# Nanobody designs against a Bacillus site-specific integrase

Target, a site-specific integrase from Bacillus (possibly a single domain): MKKSDIELEVFKIFLFEEGKRPNTVEDYSRHIRNFHQWLITEGGSIQEITRYDSQQYINFLSIQGNQATTITPKYSAILAYTKFIGKEELLTHIKRPEVRHIRNISPKSLSKKQRN

Starting nanobody, numbered sequentially along the chain: QVQLQESGGGLVQAGGSLRLSCAVSGSFSSIDSMDWYRQAPGKQRELVASLFSDGDTYYADSVKGRFTITRDNAKNTVYLQMNSLKPEDTAVYYCHAEGRRGSSQGGGVSYWGQGTQVTVSS

Predicted starting complex, target first:
């Protein structure tokens, strides 16, 4: 079992204590696992995550074609994670990709674009 | 190797001004942001201001409108102009930089200065 897997189980407990519902806890944990895996692939360190790493991940998600409605839950998971590790500055002033597409998104479109 | 050296701290009366300097030496091509943090006694270190490589800036609400971060590329120096200083601004101020690990690979790295004391008397 990797050290990062143990940390993610503790993170789930943190999320439950914060009042998150079970589905949200599982989604956030999965989103953080994906962020950590991407970071390792890029040559970064999950023990020394920087604001630069956070920004590059958001940029990566946008380049992959993810819509803002897909990126928002992942950003929320990272925000919760930064509170868990006590490094909230990792998301200070993070520039998200252009959001013009969101201005005209109907409720039906938002539901259709959400992914797990 | 990147080294950061702060200067310009000192004692000033409330309402006064100071300008902090952060001299940057070493490789600069890997730096994506320059930041100022501060830490008051018994408090957590907090981000005060950032200057990003694209020229955008960030300021904490507590200093917005009073502090200005700037860069002189010719001198490889970042400044924090602090106006209308309050006793609550008393802290050790740290220069901070983030860049990429290595020359061609992703992943971020942080660099910290040693700090400079700012004391604002009432």

All structures, gains, losses and neutral outcomes here are computed estimates, not measurements.

## 1. D32N, Y58R, R101I and G108D

In the starting binder, CDR1's D32 lay against target Y52, and CDR2's Y58 against T92 and H93. In CDR3, R101 grazed target G43, and the G108 backbone hydrogen-bonded to D53. Together the swaps gave a large predicted loss, so the starting binder remained the parent sequence. No reliable binding arrangement emerged. An aspartate beside the acidic D53 may have been repelled, but no swap could be singled out.

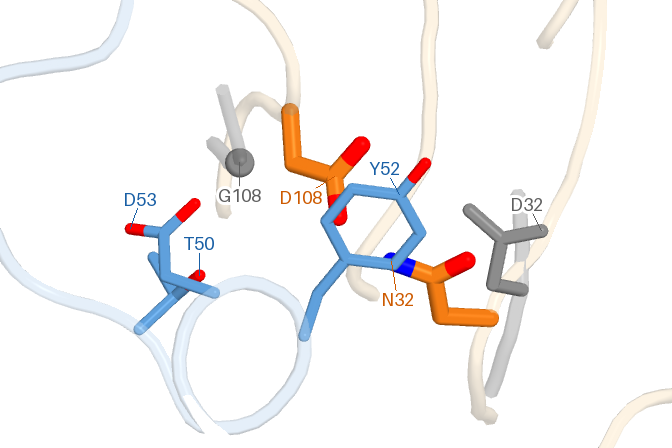
G108D and D32N overlaid on the earlier pose near target T50, Y52 and D53, with old side chains gray, new ones orange and target residues blue. Throughout, dashed lines are the polar contacts of just the one model drawn; some don't hold up in repeat predictions, and the text doesn't count them.

## 2. G107S

CDR3's G107 only skimmed target E42, G43, G44, Y52 and D53. Serine was predicted to boost binding, and this design became the parent sequence. S107 rested against E42 and hydrogen-bonded to the backbone of E42 and G44. Its small hydroxyl probably suited the exposed backbone where this target helix ends, anchoring CDR3.

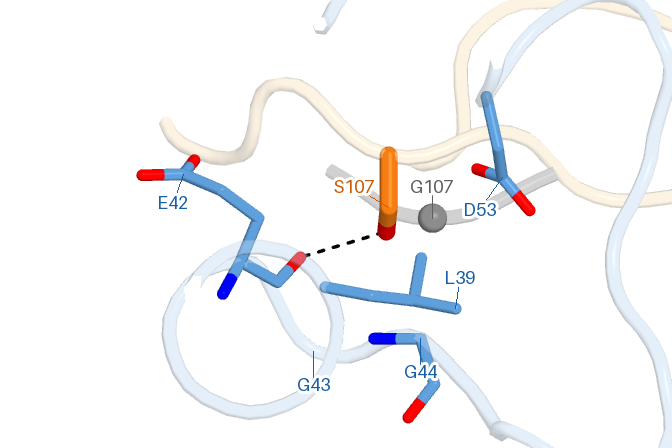
G107S beside target L39, E42, G43, G44 and D53.

## 3. Q105G

CDR3's Q105 leaned on target E42. Removing its side chain left predicted binding about the same, and the swap was not kept. G105 only brushed E42 and Q56, suggesting that the glutamine's contact had contributed little.

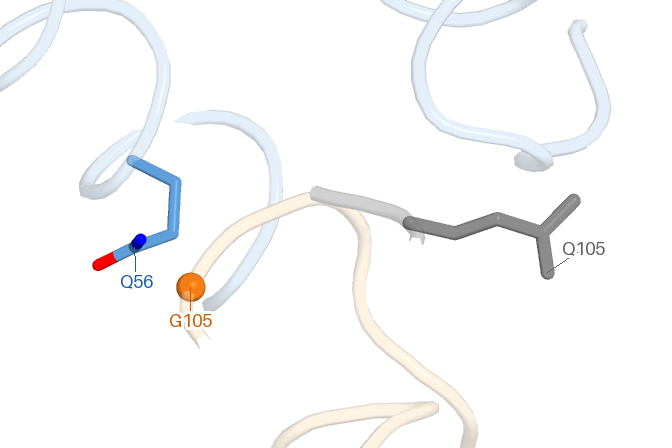
Q105G near target Q56, with the old binder overlaid on the new pose.

## 4. R100Y

CDR3's R100 lay against target Y52. With tyrosine there, the design was predicted to bind more weakly and was dropped. Y100 still met Y52, but binder R101 lost its contact with G43, and Q105 and G106 lost theirs with E42. The stiffer ring may have displaced the rest of the loop.

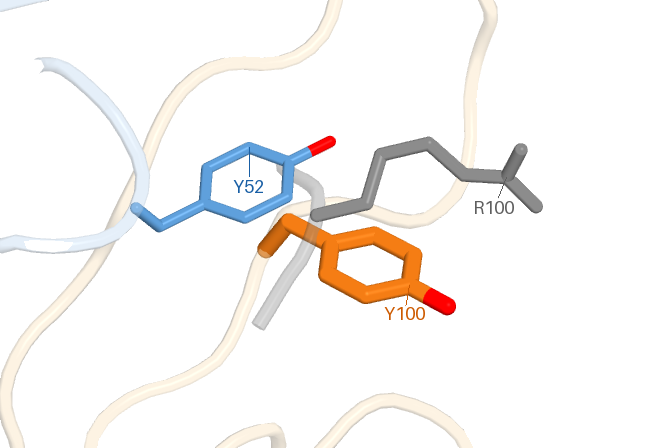
R100Y beside target Y52.

## 5. M34V, Q105G, V109I and S110A

CDR1's M34 and CDR3's V109 had no lasting target contact, while Q105 met E42 and S110 grazed T50. The combination was predicted to bind far more tightly and became the parent sequence, with all four swaps joining G107S.

V34 and G105 made no steady contact, and I109 and A110 merely brushed T50. Elsewhere, framework Y37 and L47 settled against target E89 and T92, and binder S50 hydrogen-bonded to R51, while the F52–T92, D54–H93 and R101–G43 contacts were lost. The benefit was probably indirect, through loop shape or seating. Q105G had been neutral alone, and no single swap could be credited.

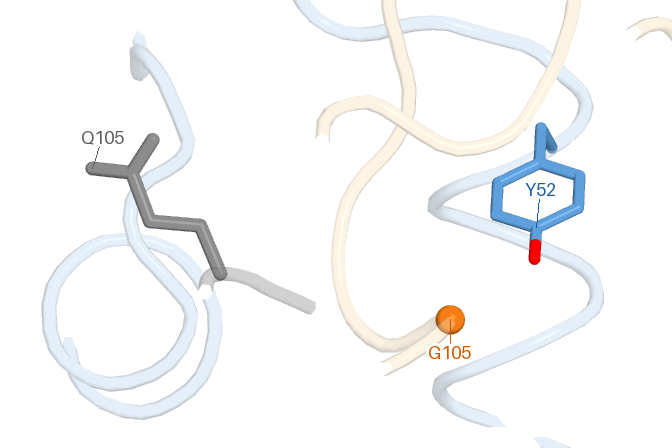
Q105G near target Y52, with the old binder overlaid on the new pose.

## 6. D32N, S103G, S107G and I109L

Binder D32 touched target Y52, S107 held the E42 and G44 backbone, I109 grazed T50, and S103 had no steady partner. These swaps were expected to hurt greatly and were discarded. N32 and L109 kept similar contacts, and G103 stayed free. G107 made a backbone hydrogen bond with E42 but none with G44, and binder D56 lost its bond to H93. Removing the serine anchor plausibly contributed.

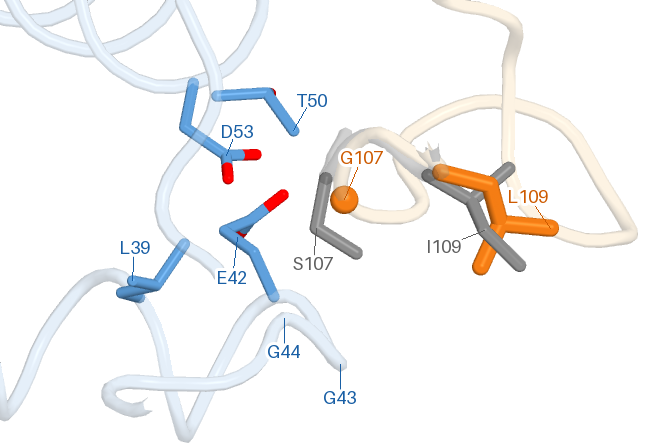
S107G and I109L near target E42, G44, T50 and D53.

## 7. G99K, G106F, S107D and A110N

Beside the S107 anchor, binder G106 skimmed target W38, E42, Y52 and Q56, while G99 grazed Y52 and A110 grazed T50. The design was predicted to bind much worse, leaving the parent sequence unchanged. It could not be placed on the target with confidence. Replacing two glycines may have strained CDR3, and D107 would have brought negative charge near E42 and D53.

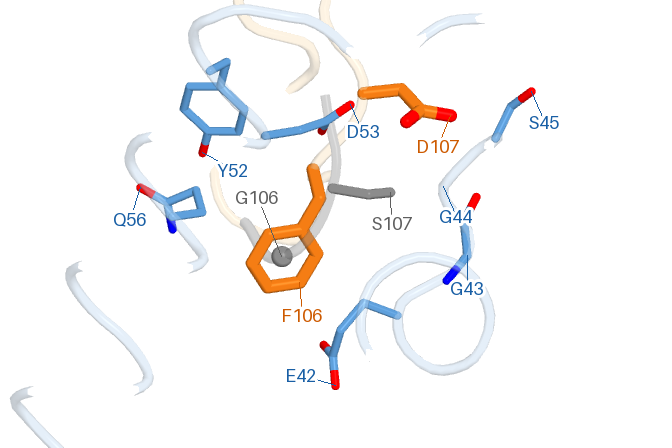
G106F and S107D near target E42, G44, Y52, D53 and Q56.

## 8. E98Q, G99E, G105P and S107R

CDR3's E98 lay against target T50 and R51 and hydrogen-bonded to the backbone of R51 and Y52. G99 grazed Y52, G105 was free, and S107 held E42 and G44. A large predicted loss ruled this design out.

R107 formed a salt bridge with D53 and P105 reached F60, while Q98 and E99 touched only Y52. The backbone bonds from positions 98 and 107 vanished, as did binder S33's bond to R51 and the Y37 and L47 contacts. The new contacts apparently could not make up for these.

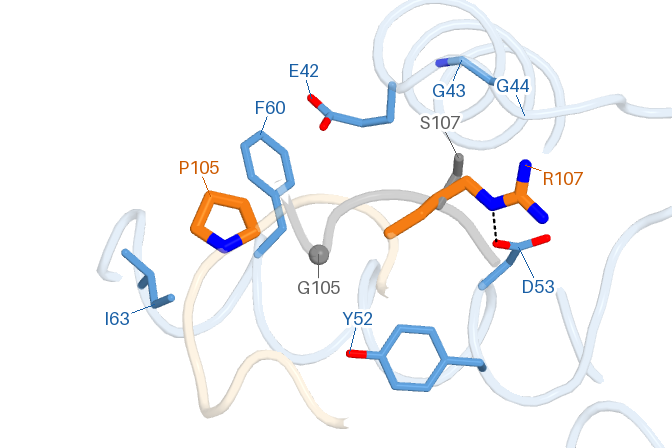
S107R and G105P near target G44, D53 and F60.

## 9. E98P, G105W, S107R and I109L

Binder E98 and S107 both gripped the target's backbone, whereas G105 was free and I109 grazed T50. The swaps were predicted to diminish binding sharply and were set aside. No dependable complex was modelled. Proline could not supply glutamate's side-chain hydrogen bonds, so losing both anchors was a plausible cause.

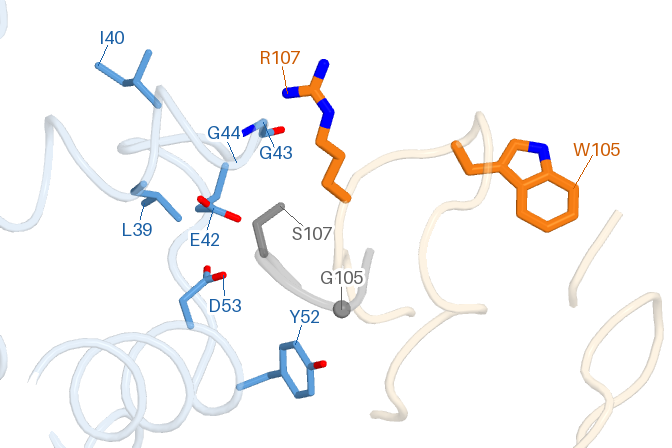
S107R and G105W overlaid on the earlier pose near target E42, G44, Y52 and D53.

## 10. D32R, S33Q, Y58F and S107D

Binder D32 met target Y52, S33 hydrogen-bonded to R51, Y58 covered T92 and H93, and S107 held E42 and G44. Predicted binding was far worse, and the parent sequence stayed. The binder's position was uncertain, so the cause was too. R32 near the basic R51 and D107 near the acidic E42 could both have been repelled.

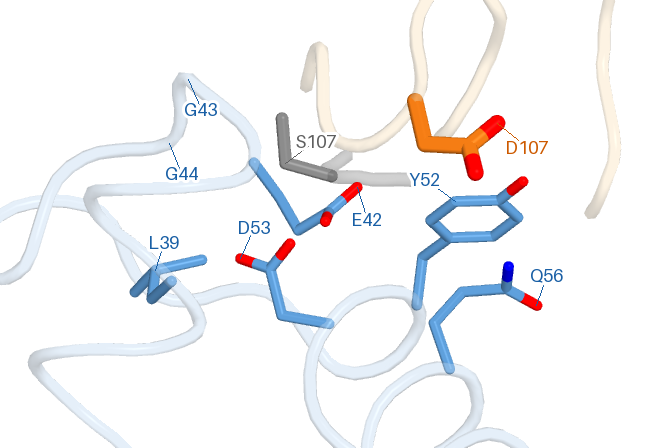
S107D overlaid on the earlier pose near target E42, G43, G44 and D53.

## 11. E98D

This swap shortened the binder side chain that reached the backbone of target R51 and Y52, while keeping its charge. It was expected to hurt and was not adopted. D98 kept the bond to Y52, and both it and binder D32 formed salt bridges with R51. However, binder S33, D35 and S50 all lost their bonds to that arginine. The shorter acid seemingly rearranged the network around R51, so charge alone was not enough.

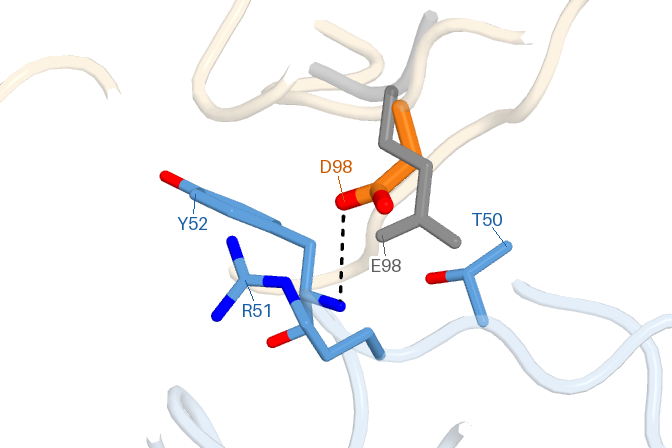
E98D beside target T50, R51 and Y52.

## 12. S33A, G99N, R101D and S107Y

Binder S33 hydrogen-bonded to target R51, R101 to the G43 backbone, and S107 to the E42 and G44 backbone; G99 grazed Y52. The result was a large predicted loss, and nothing was kept. A33 only brushed R51, N99 and D101 had no steady partners, and Y107 lay on G43 and G44 without hydrogen bonding. Binder Y37, D54 and E98 gained polar contacts, but these apparently did not offset the lost bonds and the looser hold on Y52 and T92.

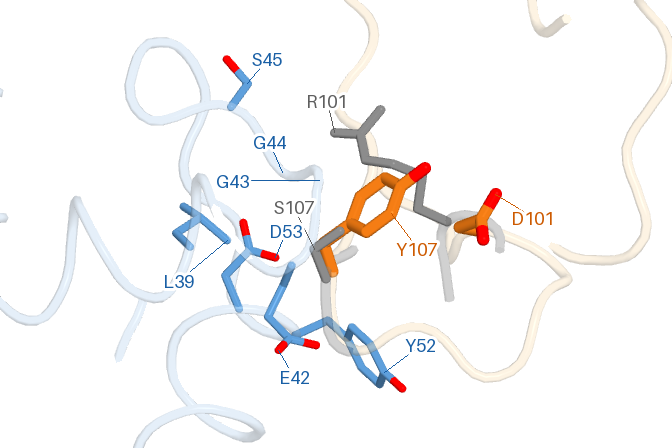
S107Y and R101D near target E42, G43, G44 and D53.

## 13. R100I, R101N, G106Q and S107M

Binder R100 lay against target Y52, G106 skimmed it and nearby residues, and R101 and S107 bonded to the E42–G44 backbone. This design was predicted to bind more weakly than the parent sequence, which was retained. I100 still met Y52, Q106 grazed it, and N101 disengaged. M107 spread across W38, L39, E42–G44, D53 and Q56. That broad contact may have only partly replaced the missing hydrogen bonds.

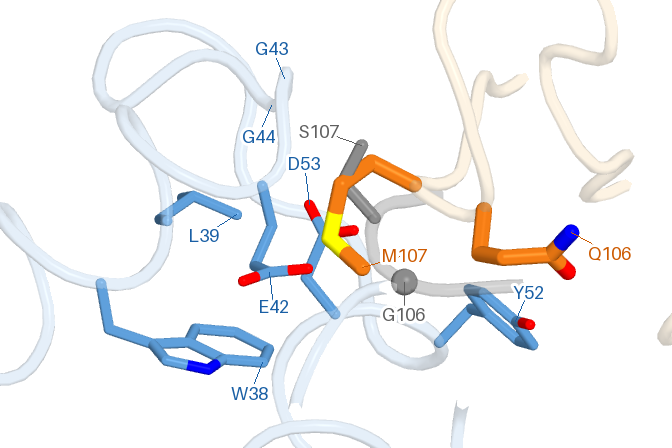
S107M and G106Q near target W38, L39, E42, Y52 and D53.

## 14. D32S, Y58D, E98L and R100I

Binder D32 and R100 both contacted target Y52, Y58 covered T92 and H93, and E98 held the R51 and Y52 backbone. The swaps were expected to hurt severely and were rejected. The model found no trustworthy placement. Leucine could not reproduce E98's hydrogen bonds, and aspartate lacked Y58's ring, so two parts of the interface may have weakened at once.

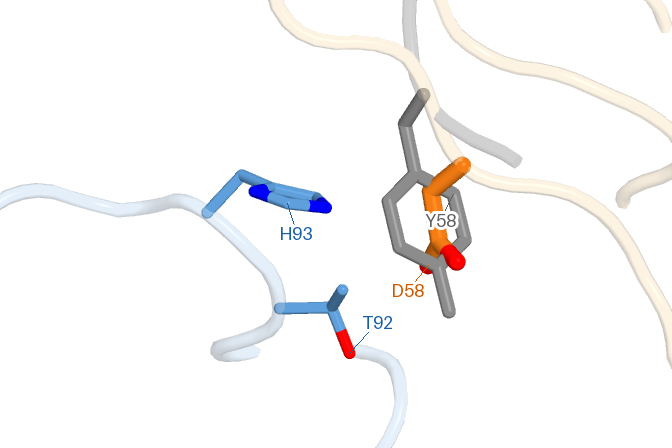
Y58D near target T92 and H93.

## 15. D32M, T57Y, Y58I and R101T

In CDR2, T57 grazed target H93 and Y58 lay on T92 and H93. Binder D32 met Y52, and R101 bonded to the G43 backbone. Predicted binding fell steeply, so the parent sequence stood. With no reliable complex, contacts could not explain the result, though a ring at position 57 may have been a poor substitute for one at 58.

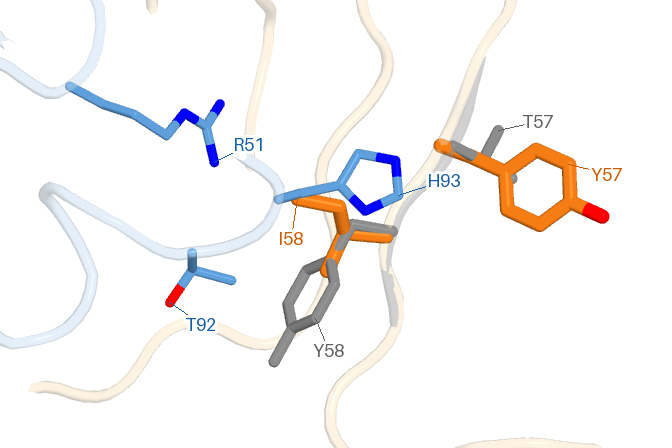
Y58I and T57Y overlaid on the earlier pose near target R51, T92 and H93.

## 16. D32N, G106F, S107G and I109L

Binder D32 touched target Y52, S107 held E42 and G44, G106 skimmed the surface around E42, and I109 grazed T50. The design was predicted to bind much more weakly and was dropped. F106 rested on E42, while N32 and L109 kept similar contacts. G107 again bonded only to E42. Design 6 shared three of these swaps, suggesting that the trouble lay among them, though the modest contact changes did not explain its size.

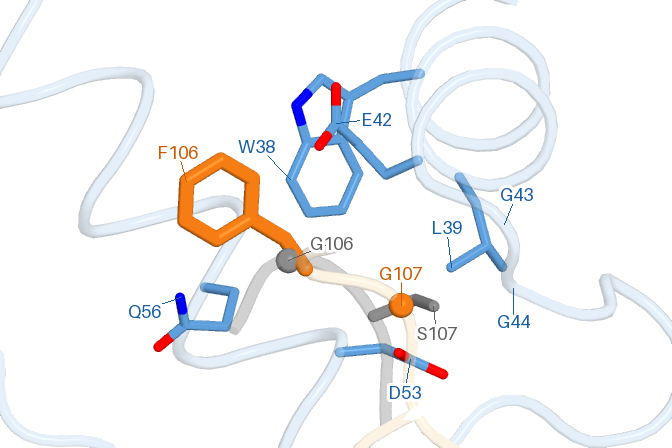
S107G and G106F near target W38, E42, G44, D53 and Q56.

## What the predictions favor

Design 5 was the best overall, carrying M34V, Q105G, G107S, V109I and S110A. It had a confidently modelled interface and was predicted to bind far more tightly than the starting nanobody.

Final sequence: QVQLQESGGGLVQAGGSLRLSCAVSGSFSSIDSVDWYRQAPGKQRELVASLFSDGDTYYADSVKGRFTITRDNAKNTVYLQMNSLKPEDTAVYYCHAEGRRGSSGGSGIAYWGQGTQVTVSS

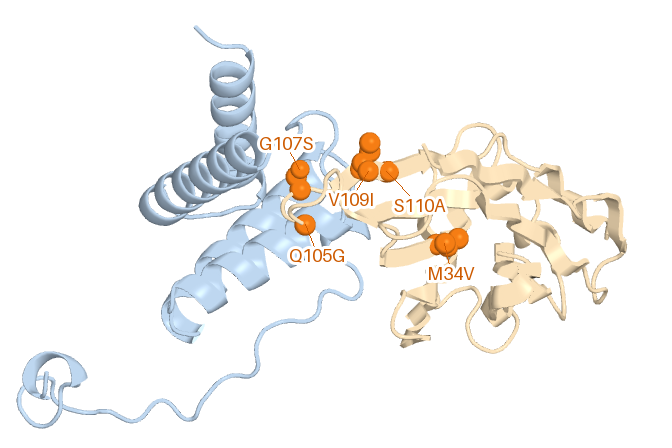
The whole final complex, with the target pale blue, the binder pale orange and side chains that differ from the start as orange spheres.

The predictions favored surrounding target R51 with an acid at binder position 35, small hydroxyls at 33 and 50, and an aromatic ring at 52. Glutamate at 98 reached the R51 and Y52 backbone and outperformed aspartate.

At the target's E42–G44 turn, they favored serine at binder 107, alongside R101's bond to G43 and G108's backbone bond to D53. Target Y52 was flanked by binder D32 and R100, with arginine preferred to tyrosine at 100. Binder Y37, L47, F52 and Y58 supplied broad side chains against target E89, T92 and H93, and the acidic D56 paired with K95.

The predictions argued against trading backbone hydrogen bonds for bulk or a new salt bridge, and against putting acids near target E42 and D53. Every design that replaced binder D32, Y58 or S107 was a predicted loss, although each included other swaps. Position 105 appeared to need no side chain, and the largest predicted gain came from a group of swaps that hardly touched the target.